Mutating a minibinder against a Tat pathway signal sequence protein

The binder covers a patch of helix and loop where acidic side chains lie among small and aromatic ones. This surface belongs to a Tat pathway signal sequence protein from Marasmiineae, and the sequence shown may be one domain of it.

Target: MYVLAPAQDAIRYETIKFHSGFGSDLPIYDQPPSPEVDAAWESLYEFALNKVPRNEAALMANKTYPILGEEDHYMIALDVFHELHCLNEMRKAMYPEYYPVTDEGIHTPHMRHCISSLRQSIACSADITPIVWQWSERSQAAKERSDVVHSCRDFQKLKSWAENHFVPLQQNMSVYIEDDLEIPTFR

Starting binder, 69 residues: SFAMLVFYGGLDPEAAAKQYVRESVESAKKLSGGKMTTREALQKLVEIFEKYVHKDLKAVAERALAELQ

Predicted starting complex, target first:
């Protein structure tokens, strides 16, 4: 295989019933801002910078930069962690009284990047889980339900993969590193 | 960009973690209506960081507790 996804072998599947995010069905991630809500969100992507060995990096479709001080390893991140970080940034923008905005406001290039990344990721994975309508006695009407069972990749397994490949050392991104693999550049 | 791969250390991880803890203390005190002390906020944060396995943030909060003496 001349194109490698280093975390491919960590993929497992599970079934998960989604929370609605309404009423009493409000997990920690959906609650008003607090230090606990922030800690819960950030735990989703706490191992975001990962390392892979040279033999795997050489087989990836896109080349990446080596790790300073460990040059037989190369840096990556799984896009799911990047997307969760993006989503959390968007969540914070909904609460300007709690998360102060800068003079630039919330309509920044970074925020537009986050929205663009999420749109592309959602379309790319294309969740085909059937959303259903069920009779609601309270509403006396058929109501949409998306809080149904989904077939999902086991996120905790992928998070464990990321922990086992985590780069805990600070990386000085301004250091140029000469390497036997061609160092990728972009404009 | 994913420059946030070093979330509390994009410039200096220790400094970023300290700033995160300071801001969390201020948030906890604000949510309490000013009734929570810095010590109480840090004690609560240590519990929160333990629950969500934020080892570096927990260590920073613990050091801050020790420095209050």
């Amino acid at each position: 295989m001349y194109v490698l996804a280093p975390a491919q072998d960590a993929i497992r599947y599970e079934t998960i019933k989604f929370h609605s995010g309404f009423g009493s069905d409000l997990p920690i991630y959906d609650q008003p801002p607090s230090p606990e809500v922030d800690a819960a969100w950030e735990s989703l992507y706490e191992f975001a910078l990962n390392k892979v060995p040279r033999n795997e990096a050489a087989l990836m479709a896109n080349k990446t930069y080596p790790i300073l001080g460990e040059e037989d390893h190369y840096m990556i991140a799984l896009d799911v962690f990047h997307e969760l970080h993006c989503l959390n940034e968007m969540r914070k923008a909904m609460y300007p009284e709690y998360y102060p905005v800068t003079d630039e406001g919330i309509h920044t290039p970074h925020m537009r990047h986050c929205i663009s990344s999420l749109r592309q990721s959602i379309a790319c994975s294309a969740d085909i889980t059937p959303i259903v309508w069920q009779w609601s006695e309270r509403s006396q009407a058929a109501k949409e339900r998306s809080d149904v069972v989904h077939s999902c990749r086991d996120f905790q397994k992928l998070k464990s993969w990321a922990e086992n490949h985590f780069v805990p050392l600070q990386q000085n991104m301004s250091v140029y590193i000469e390497d036997d693999l061609e160092i990728p550049t972009f404009r | 960009s994913f420059a946030m791969l070093v979330f509390y250390g994009g410039l200096d991880p220790e400094a970023a973690a300290k700033q995160y803890v300071r801001e969390s203390v201020e948030s906890a005190k604000k949510l309490s209506g000013g009734k929570m002390t810095t010590r109480e906020a840090l004690q609560k944060l240590v519990e929160i960081f333990e629950k969500y396995v934020h080892k570096d943030l927990k260590a920073v909060a613990e050091r801050a507790l020790a420095e209050l003496q």

All structures and binding effects here come from computer modelling, and none has been measured. Every mutation is in the binder. Each mutant is built from and compared with the reference, the best design so far, which is initially the starting binder.

What does Y20F+H54N do, in helix 2 and the loop after helix 3?

Result: The modelled interface deteriorates. In the reference, binder Y20 packs against target E42 and hydrogen-bonds to it. Binder H54 lies against target A39, E42, S43 and E46, hydrogen-bonding to E46 and the A39 backbone. Phenylalanine lacks the hydroxyl and asparagine is smaller than histidine, so both sets of contacts may suffer, but the mutant cannot be placed reliably enough to tell.

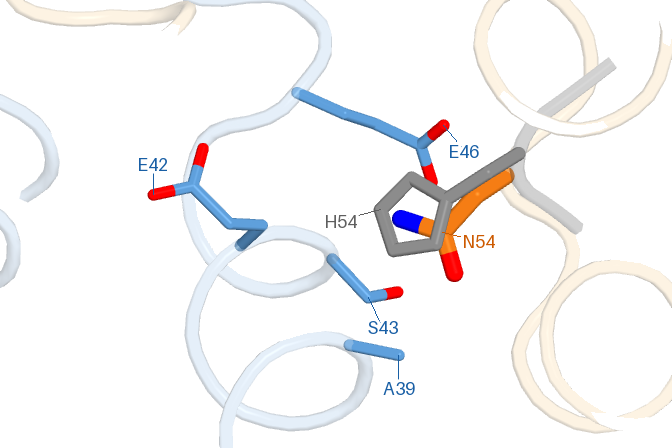
H54N near target A39, E42, S43 and E46, with the old side chain gray, the new one orange and target residues blue. Throughout, dashed lines are the polar contacts of just the one model drawn; the discussion ignores those that don't recur across predictions.

What happens with H54N alone?

Result: Computed binding goes down sharply, and no dependable binding arrangement emerges. In this background, asparagine apparently cannot replace the histidine's packing and hydrogen bonds along target A39 to E46.

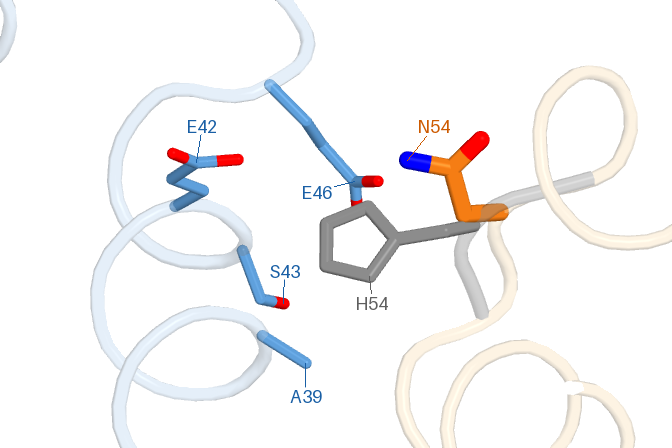
H54N overlaid on the reference pose, near target A39, E42, S43 and E46.

How does Y20R+L45F+K51P fare?

Result: It comes out far behind in the prediction, with its position on the target uncertain. The mutations replace binder Y20 at target E42, enlarge binder L45 against target P35, and remove binder K51's salt bridge to target E36. Proline may also distort helix 3. Any of these could be responsible.

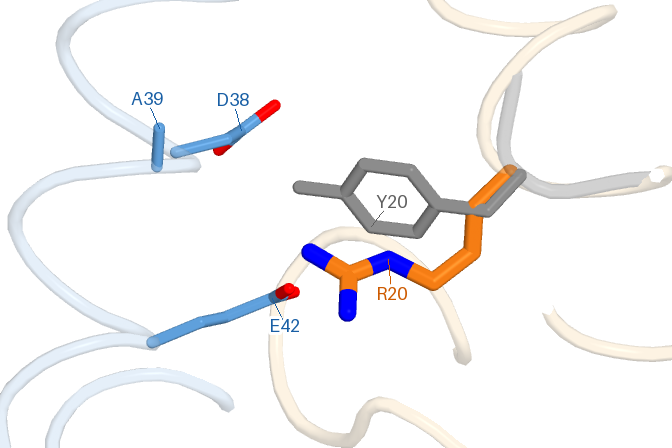
Y20R overlaid on the reference pose, near target D38, A39 and E42.

What about V6I+H54N+D56M?

Result: The modelled interaction gets much weaker. Binder V6 and D56 have no consistent target contact in the reference, and the mutant has no trustworthy pose. H54N alone already causes a large drop, so this says little about the other two mutations.

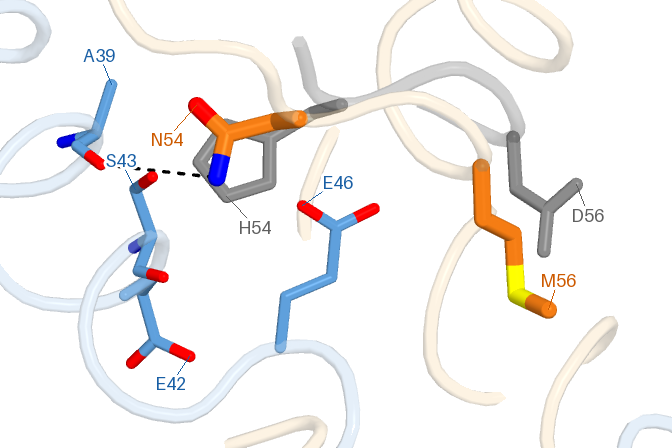
H54N and D56M near target A39, E42, S43 and E46.

What is the effect of E40Q+L57P, in helices 3 and 4?

Result: The mutant is predicted to bind far more weakly and cannot be placed with confidence. Neither original residue steadily touches the target, so contacts do not explain the loss. An effect on the binder's own fold is possible.

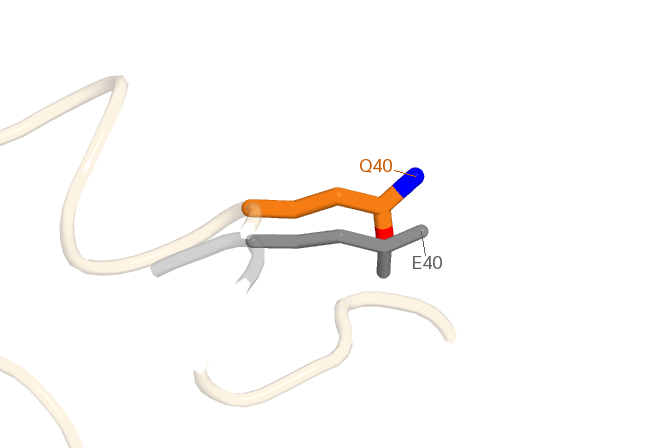
E40Q overlaid on the reference pose, with no target residue close enough to draw.

Where does H54N+L68A land?

Result: Far behind in the prediction, with the pose unresolved. Binder L68, at the end of helix 4, has no regular contact with the target, and shortening it does not offset the loss seen with H54N.

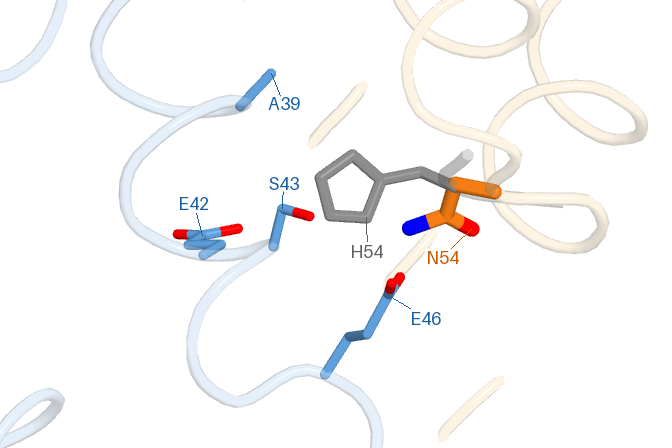
H54N overlaid on the reference pose, near target A39, E42, S43 and E46.

What does Y20F+V53G+H54N do?

Result: The modelled interface improves, and this mutant becomes the reference. Binder F20 gives up the hydrogen bond to target E42 but packs against both D38 and E42. Binder N54 keeps the hydrogen bond to the target's A39 backbone and rests on S43, losing the bond to E46. Elsewhere, binder S1 gains a hydrogen bond to target H85, binder M4 meets target H110, and binder S27 meets target P35.

Only V53G separates this mutant from Y20F+H54N, so glycine makes the difference in that combination. Yet valine and glycine both only graze target E46. Glycine allows backbone angles that valine resists, and it may let the loop seat N54 more comfortably.

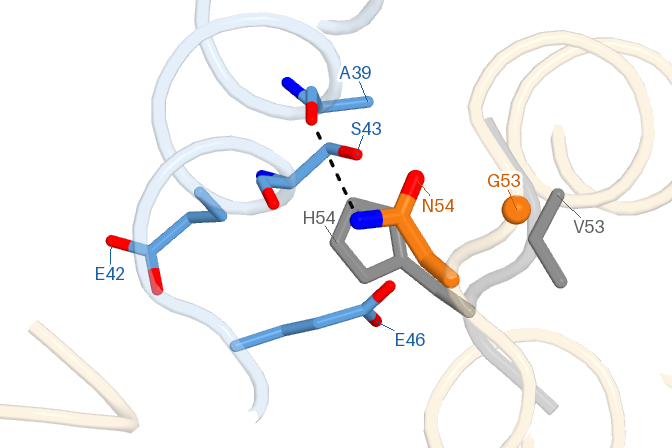
H54N and V53G near target A39, E42, S43 and E46.

How does V6M+L11M+D12N compare?

Result: Computed binding falls steeply, leaving no reliable pose. In the reference, binder V6 packs against target L49, binder L11 has no steady partner, and binder D12 brushes target Q170. A longer side chain at position 6 might crowd its site, but the three effects cannot be separated.

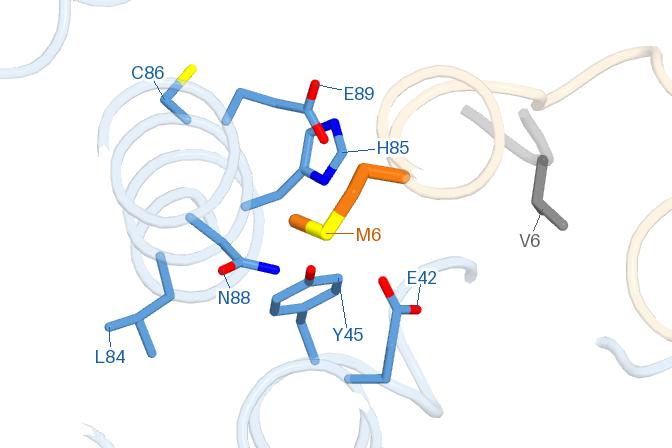
V6M overlaid on the reference pose, near target residues including Y45, L84, H85 and C86.

What happens with S1V+F2N+I48L?

Result: The modelled interface deteriorates badly, and the binder's placement becomes unclear. Valine lacks the hydroxyl available to binder S1, which hydrogen-bonds to target E42 and H85. Binder F2 only skims target E42, while I48L reshapes a side chain that rests on target E36. No single cause stands out.

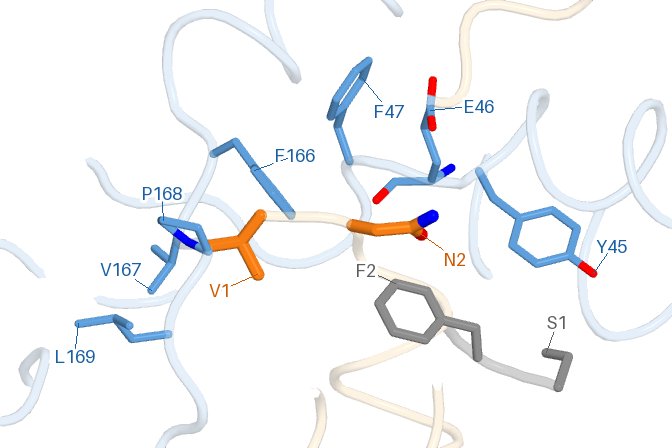
S1V and F2N overlaid on the reference pose, near target residues including Y45, E46, F47 and F166.

What does G53Q do on its own?

Result: Much weaker binding is predicted, without a dependable pose. Binder G53 has almost no contact to lose, just a light touch on target E46. With both valine and glutamine doing worse beside N54, the loop probably needs glycine's backbone freedom or lack of bulk.

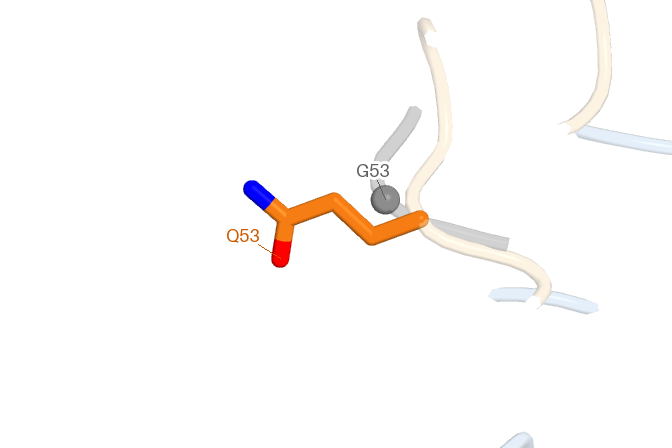
G53Q, with no target residue close enough to draw.

How does D12Y+K51L fare?

Result: The modelled interaction weakens greatly, and the mutant cannot be positioned reliably. Leucine cannot form binder K51's salt bridge to target E36, a plausible cost on this acidic surface. However, D12Y also puts a bulky ring in the loop near target Q170.

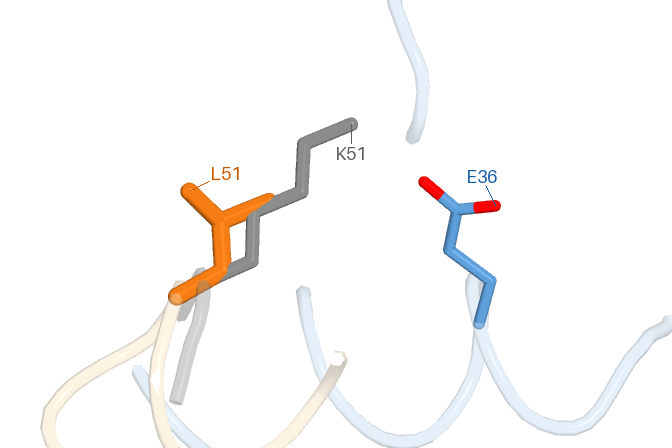
K51L overlaid on the reference pose, near target E36.

And D12Y+A28N?

Result: This pair comes out far behind in the prediction, with no settled pose. Binder D12 and A28 make only glancing contact with target Q170 and P35, respectively. Larger side chains may not fit, or may disturb the binder's fold. Both mutants carrying D12Y do poorly, though neither tests it alone.

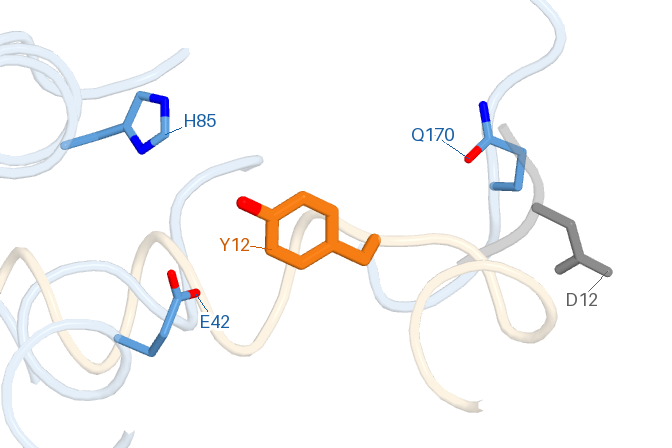
D12Y overlaid on the reference pose, near target E42, H85 and Q170.

What is the effect of S1D+F7L?

Result: Computed binding drops a long way, and the pose is uncertain. Aspartate brings negative charge to where binder S1 hydrogen-bonds with target E42 and H85, so the glutamate may repel it. Leucine removes the ring that binder F7 sets against target A48 and A77. Either could matter.

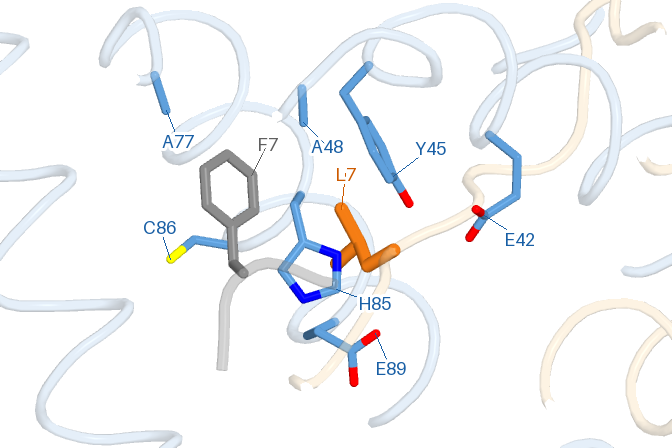
F7L overlaid on the reference pose, near target residues including A48, A77 and H85.

What does L11M+D56M do?

Result: The mutant is predicted to bind much more tightly and becomes the reference. Binder D56 only grazed target F166, whereas M56 packs against it and makes a backbone hydrogen bond to target E46. Methionine plausibly suits an aromatic neighbor better than aspartate does, and it removes a negative charge near E46.

Binder position 11 has no steady contact before or after, so the contacts point to D56M, although the pair is not separated. The gain comes despite helix 1 and the binder's N-terminus losing contacts with target Y45, H85 and H110. Both mutations appeared earlier in combinations that did poorly.

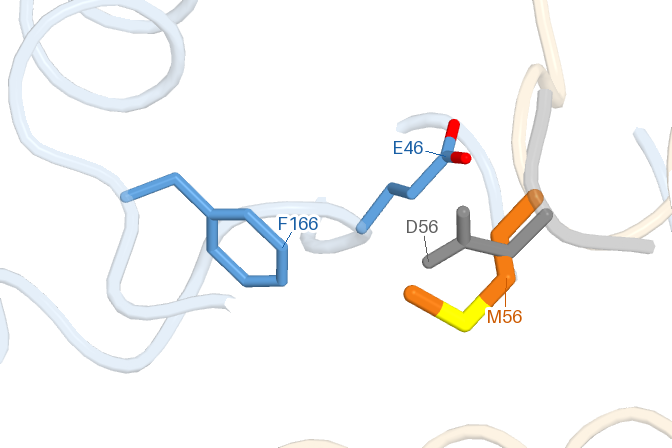
D56M near target E46 and F166.

How does L57F compare?

Result: The modelled interaction gets weaker. Binder L57 lightly touches target E42 and E46, while F57 packs against E42. Binder S1, A3 and F7 also pick up contacts with target H85, Y45 and A48, respectively. These added contacts do not explain the decline.

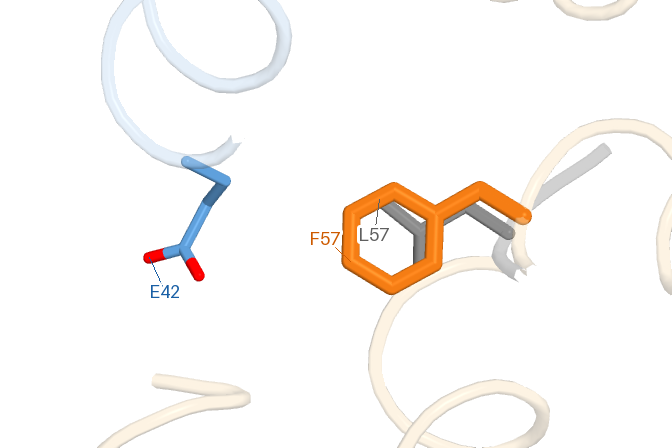
L57F near target E42.

How does L57P compare?

Result: Computed binding goes up, and this mutant becomes the reference. Binder P57 only brushes target E46, but the pose shifts. Binder M11 now packs against target L49 and Q171 and forms a backbone-to-backbone hydrogen bond with Q171. Binder P13 loses its packing on target Q170, and binder S27 its packing on target Y98.

Proline is often tolerated in a helix's first turn, and here it may set the start of helix 4 in a shape that favors the new pose. The earlier drop with E40Q+L57P may therefore reflect E40Q or the different background.

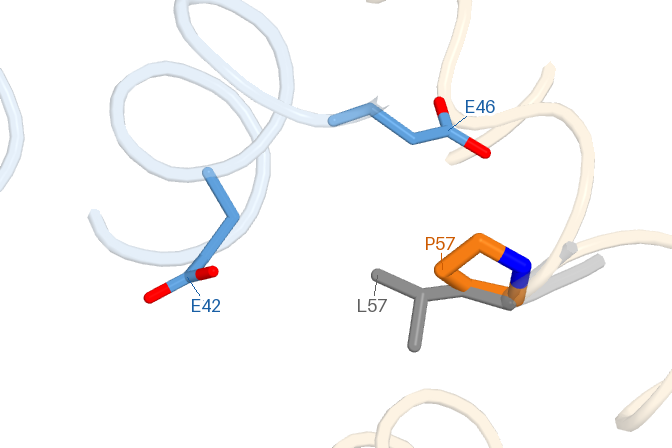
L57P near target E42 and E46.

The best design overall carries L11M+Y20F+V53G+H54N+D56M+L57P. It comes out far ahead of the starting binder in the prediction, with a confidently modelled interface.

Final binder: SFAMLVFYGGMDPEAAAKQFVRESVESAKKLSGGKMTTREALQKLVEIFEKYGNKMPKAVAERALAELQ

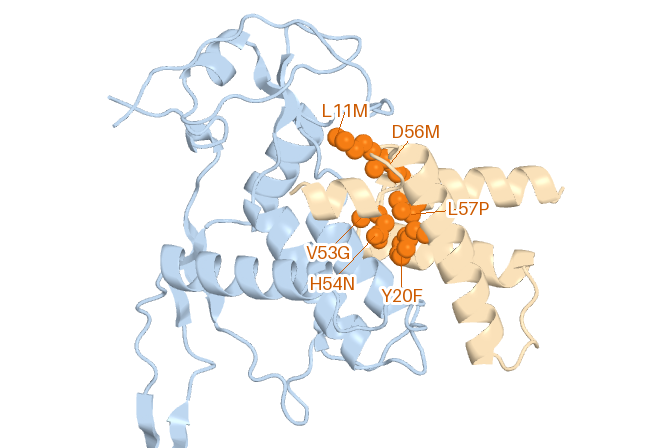
The final complex, with the target pale blue, the binder pale orange and side chains that differ from the start as orange spheres.

On the target's acidic helix, the predictions favor aromatic packing with well-placed polar partners. Binder F20 covers target D38, A39 and E42. Binder Y52 packs against target I28, E36, A39 and A40 and hydrogen-bonds to E36, which also takes a salt bridge from binder K51. Binder N54 bonds to the target's A39 backbone, and is favored only in a design that also has F20 and G53.

On the neighboring target loops, the predictions favor flexible nonpolar side chains and backbone hydrogen bonds. Binder M56 lies against target E46, F47 and F166, and binder M11 against target L49, Q171 and M173. Binder K55 and M56 both make backbone hydrogen bonds to target E46, and K55 pairs with target E163. Like Y52, K55 is never mutated, so its importance is inferred from the model alone.

The clearest things to avoid, according to the predictions, are valine or glutamine at binder position 53 beside N54, H54N on its own, and phenylalanine at position 57, where proline does best. Replacing binder S1, D12 or K51 also looks risky, though that evidence comes only from combined mutations.